# Fitting a minibinder to a mycobacterial outer membrane protein

How does a small helical protein grip a surface that mixes oily side chains with charged ones? That is the problem posed by this site on an outer membrane protein from Mycobacteriaceae, where helices and strands meet. Burying hydrophobic groups is usually favorable, while burying an unpartnered charge is costly.

The target sequence: MDEGSLMTNEIIDDSVDIDELEIEDLEPDAEAGARAGRLRTFARLAVPVTAMLLALGSGFVKYQTGTLTGPDPDDTAVRAAADGAVAMLTYHPDSVEQDLDAAKDRLTGSFLDEYTKLAHDVVIPGARLKKVTANATVPAASSVSAGPDHAVVLLFVDQTVTVGHDAPANTSSSVRVTLDRVGQRWLISEFKPV

The 94-residue starting binder: DLYERLKYLIELLLEKEDDNEEFKRIFKKAVKMAEEAMEEEEEEEDDDDDDDDDDDDEPPPPPPDKAKKRATAAFLLWALFTLLQAFYQALQSQ

In silico complex, binder last:
């Protein structure tokens, strides 16, 4: 698998490696092209042209999307993901059904169905029985990708779960959230801890 | 592995609460939910095994249905473990 010109990976790796390395940090001294002296001419010509095109394209796209459509979709999807996570993971024992049912408006698809089943079969009865309070915050969130009707966000979620008046249990997790746009709203369709 | 840790935690809790029938009923549902999620994830993994030598550089991304089932399993296991760990910690603090 790993040896040299095992055709599939070597050919693909050469193309992909060149593209990846030039996107991140164009160090001509990197060993990525060290074995192909004839490729040095192409790399010297392609590197400055590619960098210039990427700089011009990135600036133009950001300018157009930022001024034409109002709030940046990345920011609205990120906020929807963070607010949804807080709503799903924050509840009090005396109102847990209302708390978790209110979060359903932020969810869609089969994930909404699975969340509802978990809430009604386990979380609501367990929280009532053991007097569970949960509080969630999202100290960090970042867009992974955003399109017009589909977005992926990475959240860092802190949750404190307290049983009765006992010492709280704290968890910190990173979560990959997938959102679909429904009308004017971003709704959560996947919630995957990573 | 989170599923194994969840099973162990549930066994400990069921022993400590062996006279609480409502608690046991809730946690039996939690176990069943986790088992179903793991079965669906494993079935998709087996069906999607196509790693032989003429793998023509084209494993497409998993179908959206398979990715949703994996995300559902991860969510369920994580949510159950977070809740049950709090229950266990409360028992330890008595």
């Amino acid at each position: 698998m790993d040896e040299g010109s095992l055709m599939t990976n070597e050919i693909i790796d050469d193309s992909v490696d060149i593209d990846e390395l030039e996107i991140e940090d164009l160090e001509p001294d990197a060993e990525a092209g060290a074995r192909a002296g004839r490729l040095r001419t192409f790399a010297r010509l392609a590197v400055p042209v590619t960098a210039m095109l990427l700089a011009l394209g990135s600036g133009f796209v950001k300018y157009q999307t930022g001024t034409l459509t109002g709030p940046d979709p990345d920011d609205t999807a990120v906020r929807a993901a963070a607010d949804g996570a807080v709503a799903m993971l924050t509840y009090h024992p005396d109102s847990v059904e209302q708390d978790l049912d209110a979060a359903k408006d932020r969810l869609t698809g089969s994930f909404l169905d699975e969340y509802t089943k978990l809430a009604h079969d386990v979380v609501i009865p367990g929280a009532r029985l053991k007097k569970v309070t949960a509080n969630a915050t999202v100290p960090a969130a970042s867009s992974v990708s955003a399109g017009p009707d589909h977005a992926v966000v990475l959240l860092f979620v802190d949750q404190t779960v307290t049983v009765g008046h006992d010492a709280p249990a704290n968890t910190s997790s990173s979560v990959r959230v997938t959102l679909d746009r429904v009308g004017q709203r971003w709704l959560i369709s996947e919630f995957k801890p990573v | 592995d989170l599923y194994e840790r969840l099973k162990y935690l549930i066994e400990l809790l069921l022993e400590k609460e062996d006279d609480n029938e409502e608690f046991k009923r809730i946690f039996k549902k939690a176990v069943k939910m986790a088992e179903e999620a793991m079965e669906e994830e494993e079935e998709e993994e087996d069906d999607d095994d196509d790693d032989d030598d003429d793998d023509d550089d084209e494993p497409p991304p998993p179908p959206p249905d398979k990715a949703k089932k994996r995300a559902t399993a991860a969510f369920l296991l994580w949510a159950l473990f977070t809740l049950l760990q709090a229950f266990y910690q409360a028992l330890q603090s008595q």

All structures and binding effects here come from a prediction model, not from laboratory tests. Each step makes two mutations in the binder and is compared with the baseline, the best design so far. The binder meets the target mainly through its second and third helices.

## 1. What do p.Leu76Asn and p.Ala79Val do?

Prediction: The binder is expected to bind more weakly. In helix 3, Val79 gains packing against target Leu118, but polar Asn76 nearly loses it, and the pose shifts. The added valine apparently cannot replace the leucine. The starting design remains the baseline.

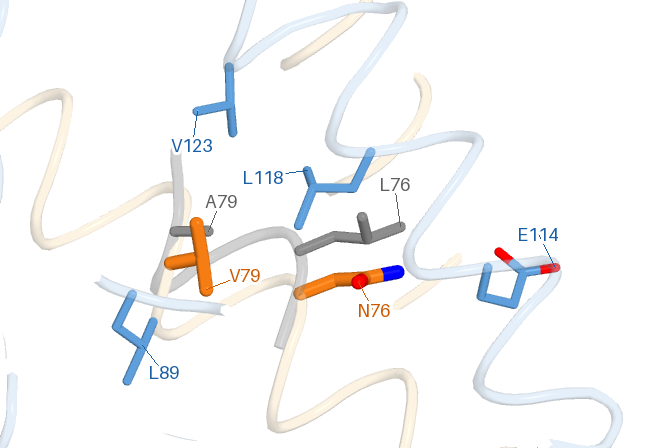
p.Leu76Asn and p.Ala79Val with target Leu89, Glu114, Leu118 and Val123; old side chains are gray, new ones orange and target residues blue. Only one of the repeated predictions is pictured each time, with dashes for its possible hydrogen bonds; only those that persist from model to model count as bonds in the text.

## 2. How do p.Phe87Ile and p.Ala90Ser fare?

Prediction: Computed binding goes up, and both mutations enter the baseline. Late in helix 3, Ile87 keeps the contact with target Lys130 but gives up Val132 and Val163. Ser90 retains alanine's packing and adds a hydrogen bond to target Asp166. That bond may explain the gain, though neither mutation is tested alone.

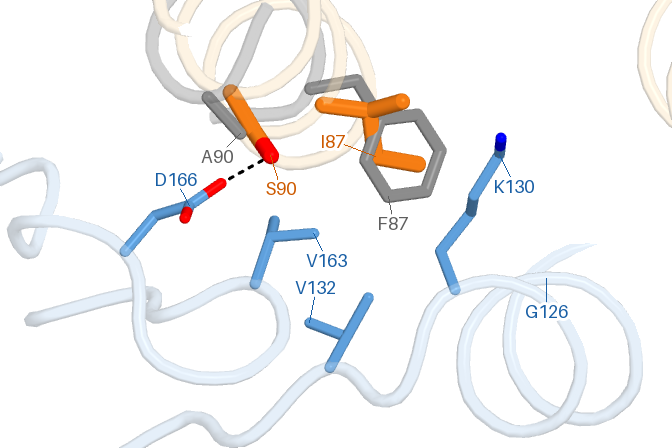
p.Phe87Ile and p.Ala90Ser with target Lys130, Val132, Val163 and Asp166.

## 3. What about p.Ser90Asn and p.Ser93Asn?

Prediction: The pair is predicted to be tolerated, with no clear gain, so the baseline stands. Asn90 still hydrogen-bonds to target Asp166, suggesting that either small donor can serve. Position 93 only grazes that aspartate, before and after.

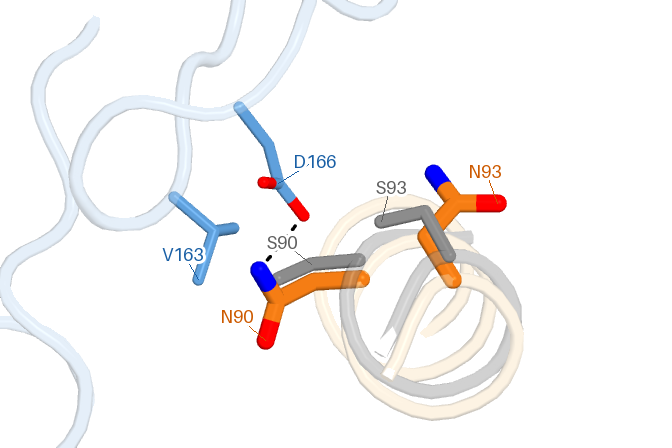
p.Ser90Asn and p.Ser93Asn with target Val163 and Asp166.

## 4. What follows from p.Leu76Tyr and p.Ser90Glu?

Prediction: Computed binding falls sharply, and the model cannot place the binder reliably. Glutamate would replace a hydrogen-bond donor with a negative charge beside target Asp166, while tyrosine may crowd target Leu118. Either could be responsible.

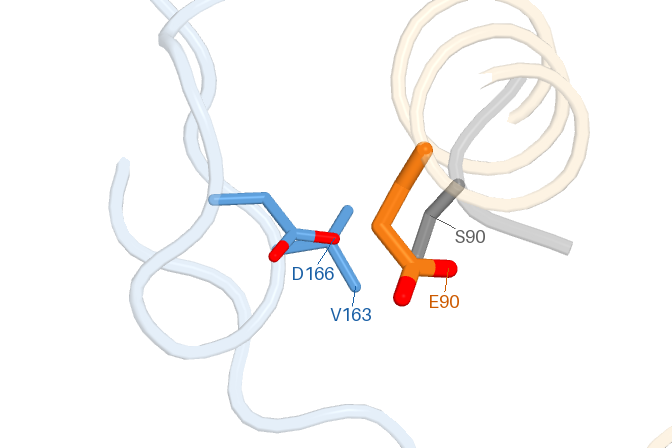
p.Ser90Glu with target Val163 and Asp166.

## 5. How do p.Lys68Met and p.Ile87Met affect binding?

Prediction: Predicted binding is much weaker. Met68, in helix 3, still touches target Glu190 but cannot form lysine's salt bridge. Met87 keeps its contact with target Lys130, while binder Phe75 and Leu83 each lose a packing partner. The missing charge pair is one plausible cause.

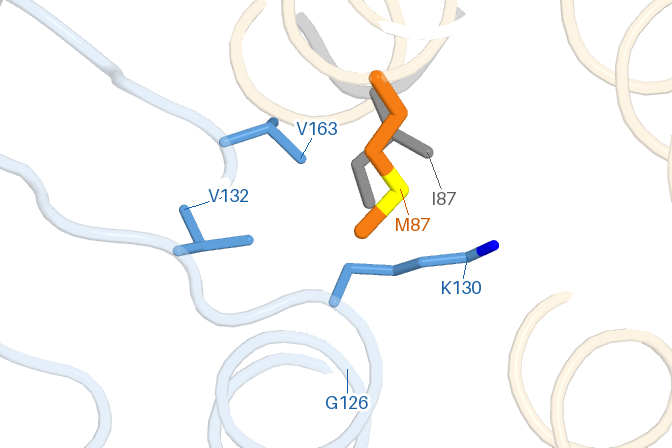
p.Ile87Met with target Gly126, Lys130, Val132 and Val163.

## 6. What comes of p.Leu76Phe and p.Ser93Lys?

Prediction: Together they are predicted to be very damaging. Phe76 still rests on target Leu118, but binder Met33 and Leu80 both lose that residue, as though the ring pushes them away. Lys93 merely brushes target Ala167.

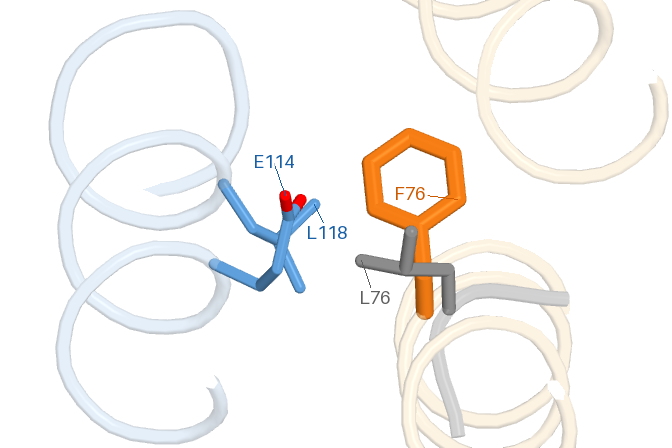
p.Leu76Phe with target Glu114 and Leu118.

## 7. Where do p.Asn20Phe and p.Leu80Ile lead?

Prediction: The binder is predicted to bind far more weakly. Ile80 keeps target Leu118 but loses Val122, perhaps because its branching shortens its reach. Loop residue 20 goes from marginal contact to nothing lasting, and the salt bridge from binder Glu17 to target Lys130 disappears.

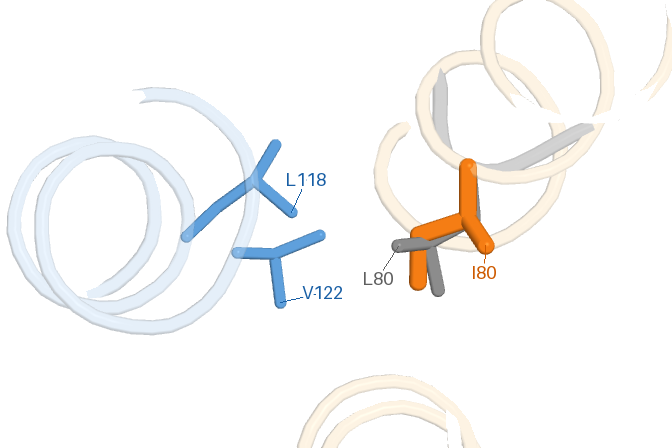
p.Leu80Ile with target Leu118 and Val122.

## 8. What do p.Glu22Gln and p.Leu76Phe do together?

Prediction: Computed binding drops steeply, leaving no trustworthy pose. In the baseline, Glu22 of helix 2 lies against target Leu129. Its role is unresolved, but another poor result with Phe76 suggests that a ring fits badly beside target Leu118.

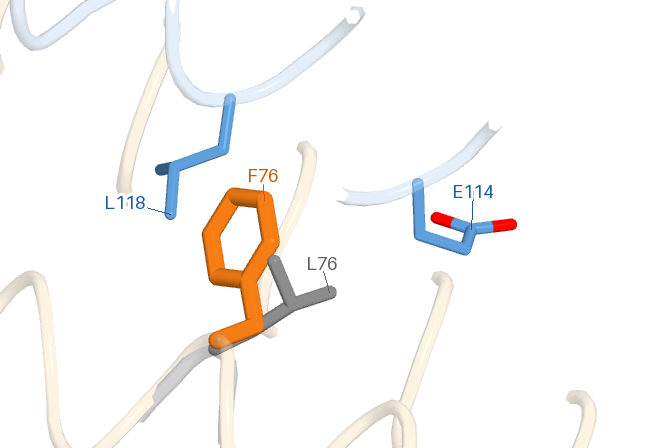
p.Leu76Phe beside target Glu114 and Leu118.

## 9. How do p.Ile87Leu and p.Leu91Met compare with the baseline?

Prediction: Predicted binding is far weaker. Leu87 adds a contact with target Val163, Met91 loses a faint one with target Lys130, and binder Leu83 slips off target Val123. These modest changes do not explain so large a drop.

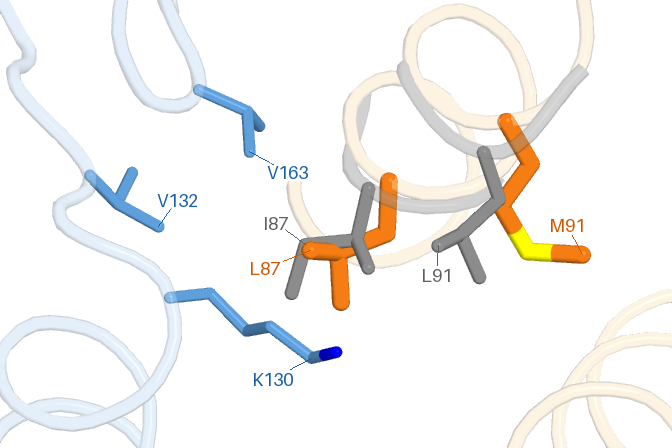
p.Ile87Leu and p.Leu91Met with target Lys130, Val132 and Val163.

## 10. What happens with p.Glu17Asp and p.Phe75Asp?

Prediction: The pair is predicted to be severely damaging, with no dependable placement of the binder. Phe75 normally nestles among target Met88, Phe111, Tyr115, Leu118 and Phe191, an oily pocket likely to reject a carboxylate. The shorter Asp17 might also struggle to reach target Lys130.

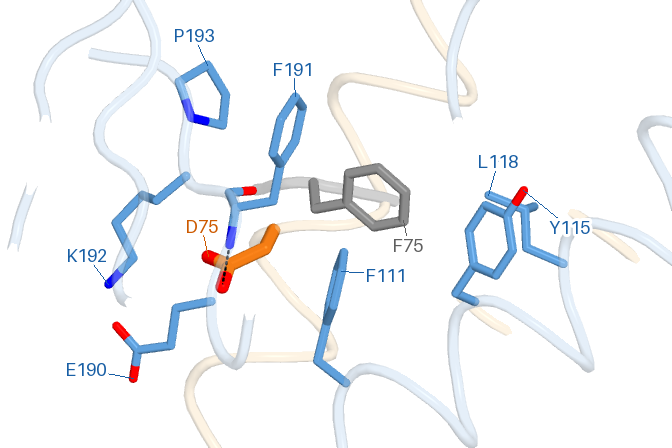
p.Phe75Asp with target Phe111, Tyr115, Leu118 and Phe191.

## 11. What is the effect of p.Phe23Leu and p.Leu76Glu?

Prediction: Computed binding goes down. Leu23, in helix 2, preserves the packing against target Leu129 and Lys130. Glu76 is the likelier culprit, trading hydrophobic contact with target Leu118 for a like charge near Glu114. Binder Glu17 also loses its salt bridge.

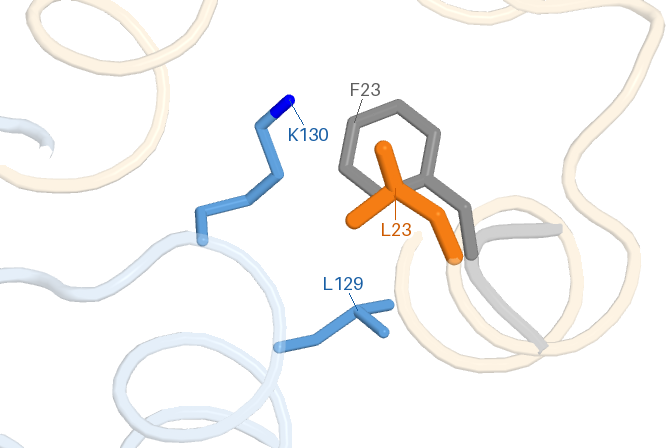
p.Phe23Leu with target Leu129 and Lys130.

## 12. How do p.Phe23Val and p.Thr72Arg perform?

Prediction: Predicted binding is about level, and the baseline is kept. The smaller Val23 holds target Leu129 but no longer reaches Lys130. Arg72, in helix 3, adds a salt bridge to target Glu114. The effects may cancel, or both may be small.

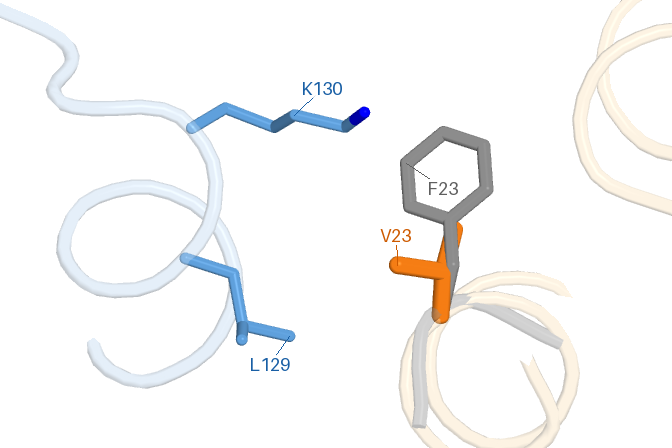
p.Phe23Val with target Leu129 and Lys130.

## 13. What about p.Ile26Asn and p.Trp78Leu?

Prediction: Computed binding plunges and the pose becomes uncertain. Trp78 spans target Leu89, Phe191 and Pro193 and hydrogen-bonds to Ser173; leucine offers less surface and no side-chain donor. Asn26 puts a polar group where isoleucine covers target Val122 and Pro125. Both losses could matter.

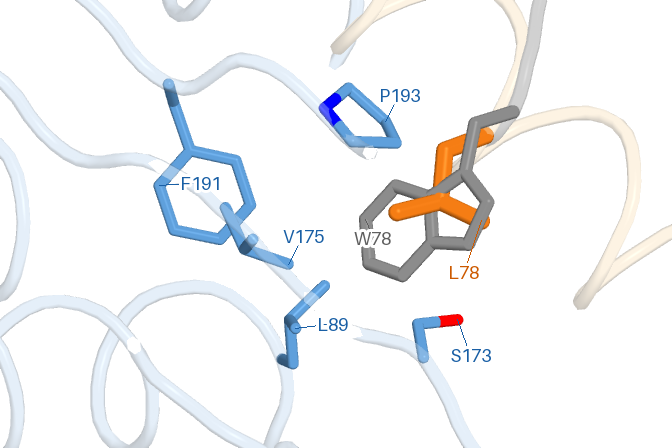
p.Trp78Leu with target Leu89, Ser173, Phe191 and Pro193.

## 14. What do p.Leu83Asp and p.Gln89Arg bring?

Prediction: The binder is expected to bind much more weakly, and no convincing pose emerges. Leu83 sits against target Val123 and Val132, where aspartate would probably pay heavily to shed its water. Binder Gln89 only skims target Ala169, so it has little contact to lose.

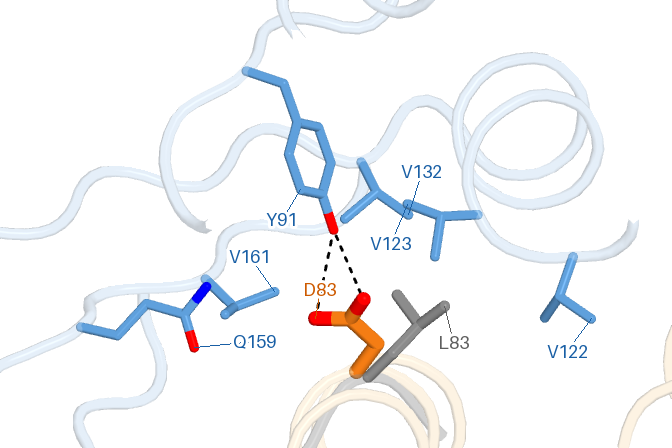
p.Leu83Asp with target Val122, Val123 and Val132.

## 15. How do p.Phe23Tyr and p.Ala71Pro turn out?

Prediction: Predicted binding is far weaker, with no reliable pose to inspect. Proline may distort helix 3 where Ala71 meets target Glu190 and Lys192. The cost of adding a hydroxyl near target Leu129 cannot be separated from that.

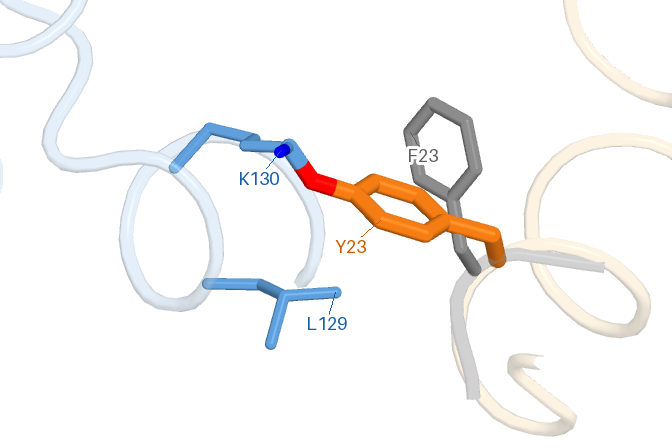
p.Phe23Tyr with target Leu129 and Lys130.

## 16. What results from p.Lys29Glu and p.Ser90Tyr?

Prediction: Computed binding goes down substantially. Glu29, in helix 2, brings a negative charge close to target Asp121 and probably repels it. Tyr90 keeps serine's packing but loses the hydrogen bond to target Asp166, which binder Ser93 picks up without rescuing the design.

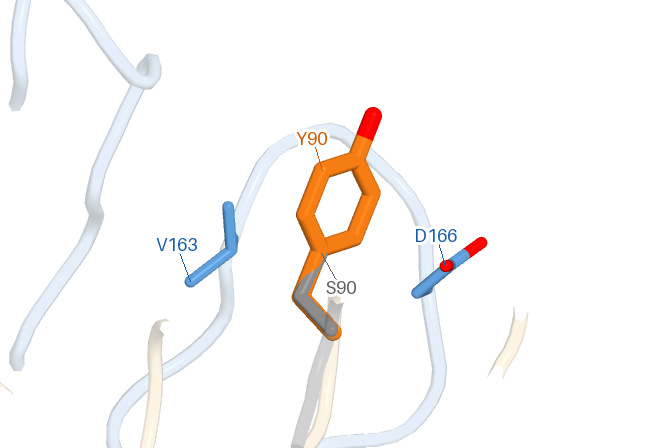
p.Ser90Tyr with target Val163 and Asp166.

## 17. What do p.Phe23Leu and p.Leu83Phe do?

Prediction: The binder is predicted to bind more tightly, and both mutations join the baseline. Phe83 keeps target Val123 and Val132 and extends to Val122, Gly126 and Ala127, apparently filling space that leucine leaves empty. Leu23 again preserves its contacts, so the new ring is the likelier source of the gain, though it is never tested alone.

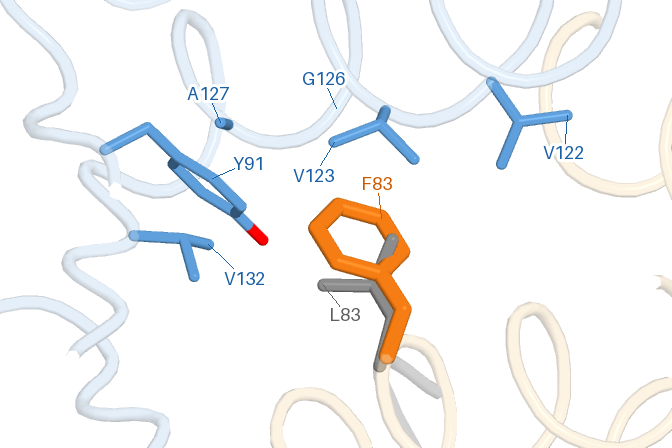
p.Leu83Phe with target Val122, Val123, Gly126, Ala127 and Val132.

## 18. How do p.Leu9Phe and p.Met33Phe fare?

Prediction: The pair is predicted to be highly damaging. Position 9, in helix 1, makes no stable target contact either way. Phe33, in helix 2, still meets target Lys117 and Leu118. Despite a few new contacts elsewhere, binder Phe75 loses target Tyr115 and Leu118, and Trp78 loses target Leu89, suggesting that the ring unsettles these anchors.

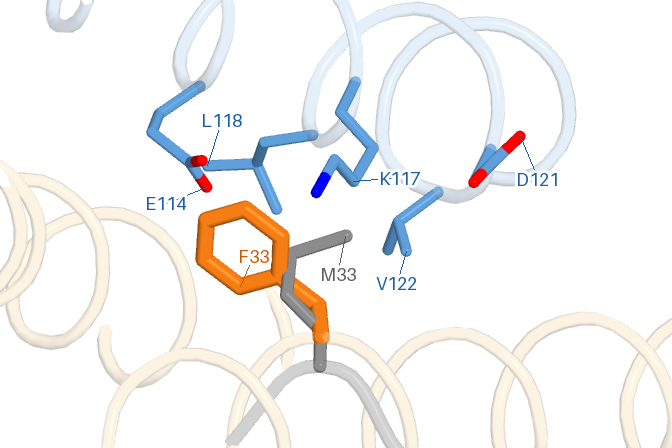
p.Met33Phe with target Lys117, Leu118, Asp121 and Val122.

## What this target wants

The best design comes from step 17 and carries p.Phe23Leu, p.Leu83Phe, p.Phe87Ile and p.Ala90Ser. It is predicted to bind much more tightly than the starting binder, with a confidently modelled interface.

The final sequence: DLYERLKYLIELLLEKEDDNEELKRIFKKAVKMAEEAMEEEEEEEDDDDDDDDDDDDEPPPPPPDKAKKRATAAFLLWALFTFLQAIYQSLQSQ

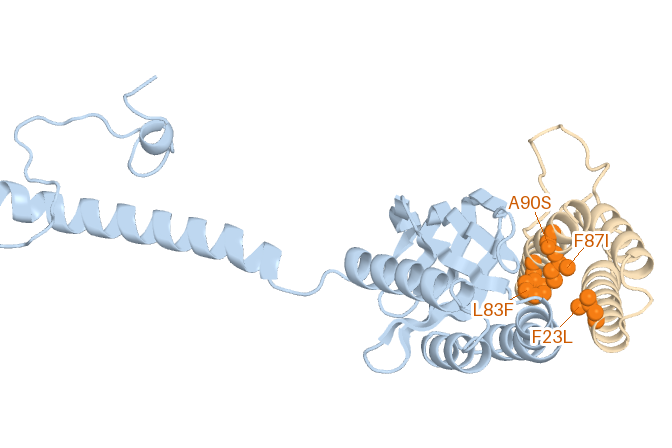
The final complex, with the target pale blue, the binder pale orange and side chains that differ from the start as orange spheres.

Because mutations come in pairs, each position's preference is an inference. The predictions favor a hydrophobic face on binder helix 3, with Phe75 in the target's oily pocket, Trp78 by target Ser173 and Phe83 against target Val123 and Val132. Between these rings they favor leucines at 76 and 80, covering target Leu118 with help from Met33. Binder Ile26 and Ile87 extend the packing, while position 23 accepts a smaller aliphatic residue.

Around this core, the predictions favor complementary polar groups: binder Glu17 opposite target Lys130, Lys68 opposite target Glu190, and a small donor at 90 for target Asp166. They disfavor carboxylates in the core or beside the target's acidic residues, proline within helix 3, and bulky rings at binder positions 33, 76 and 90.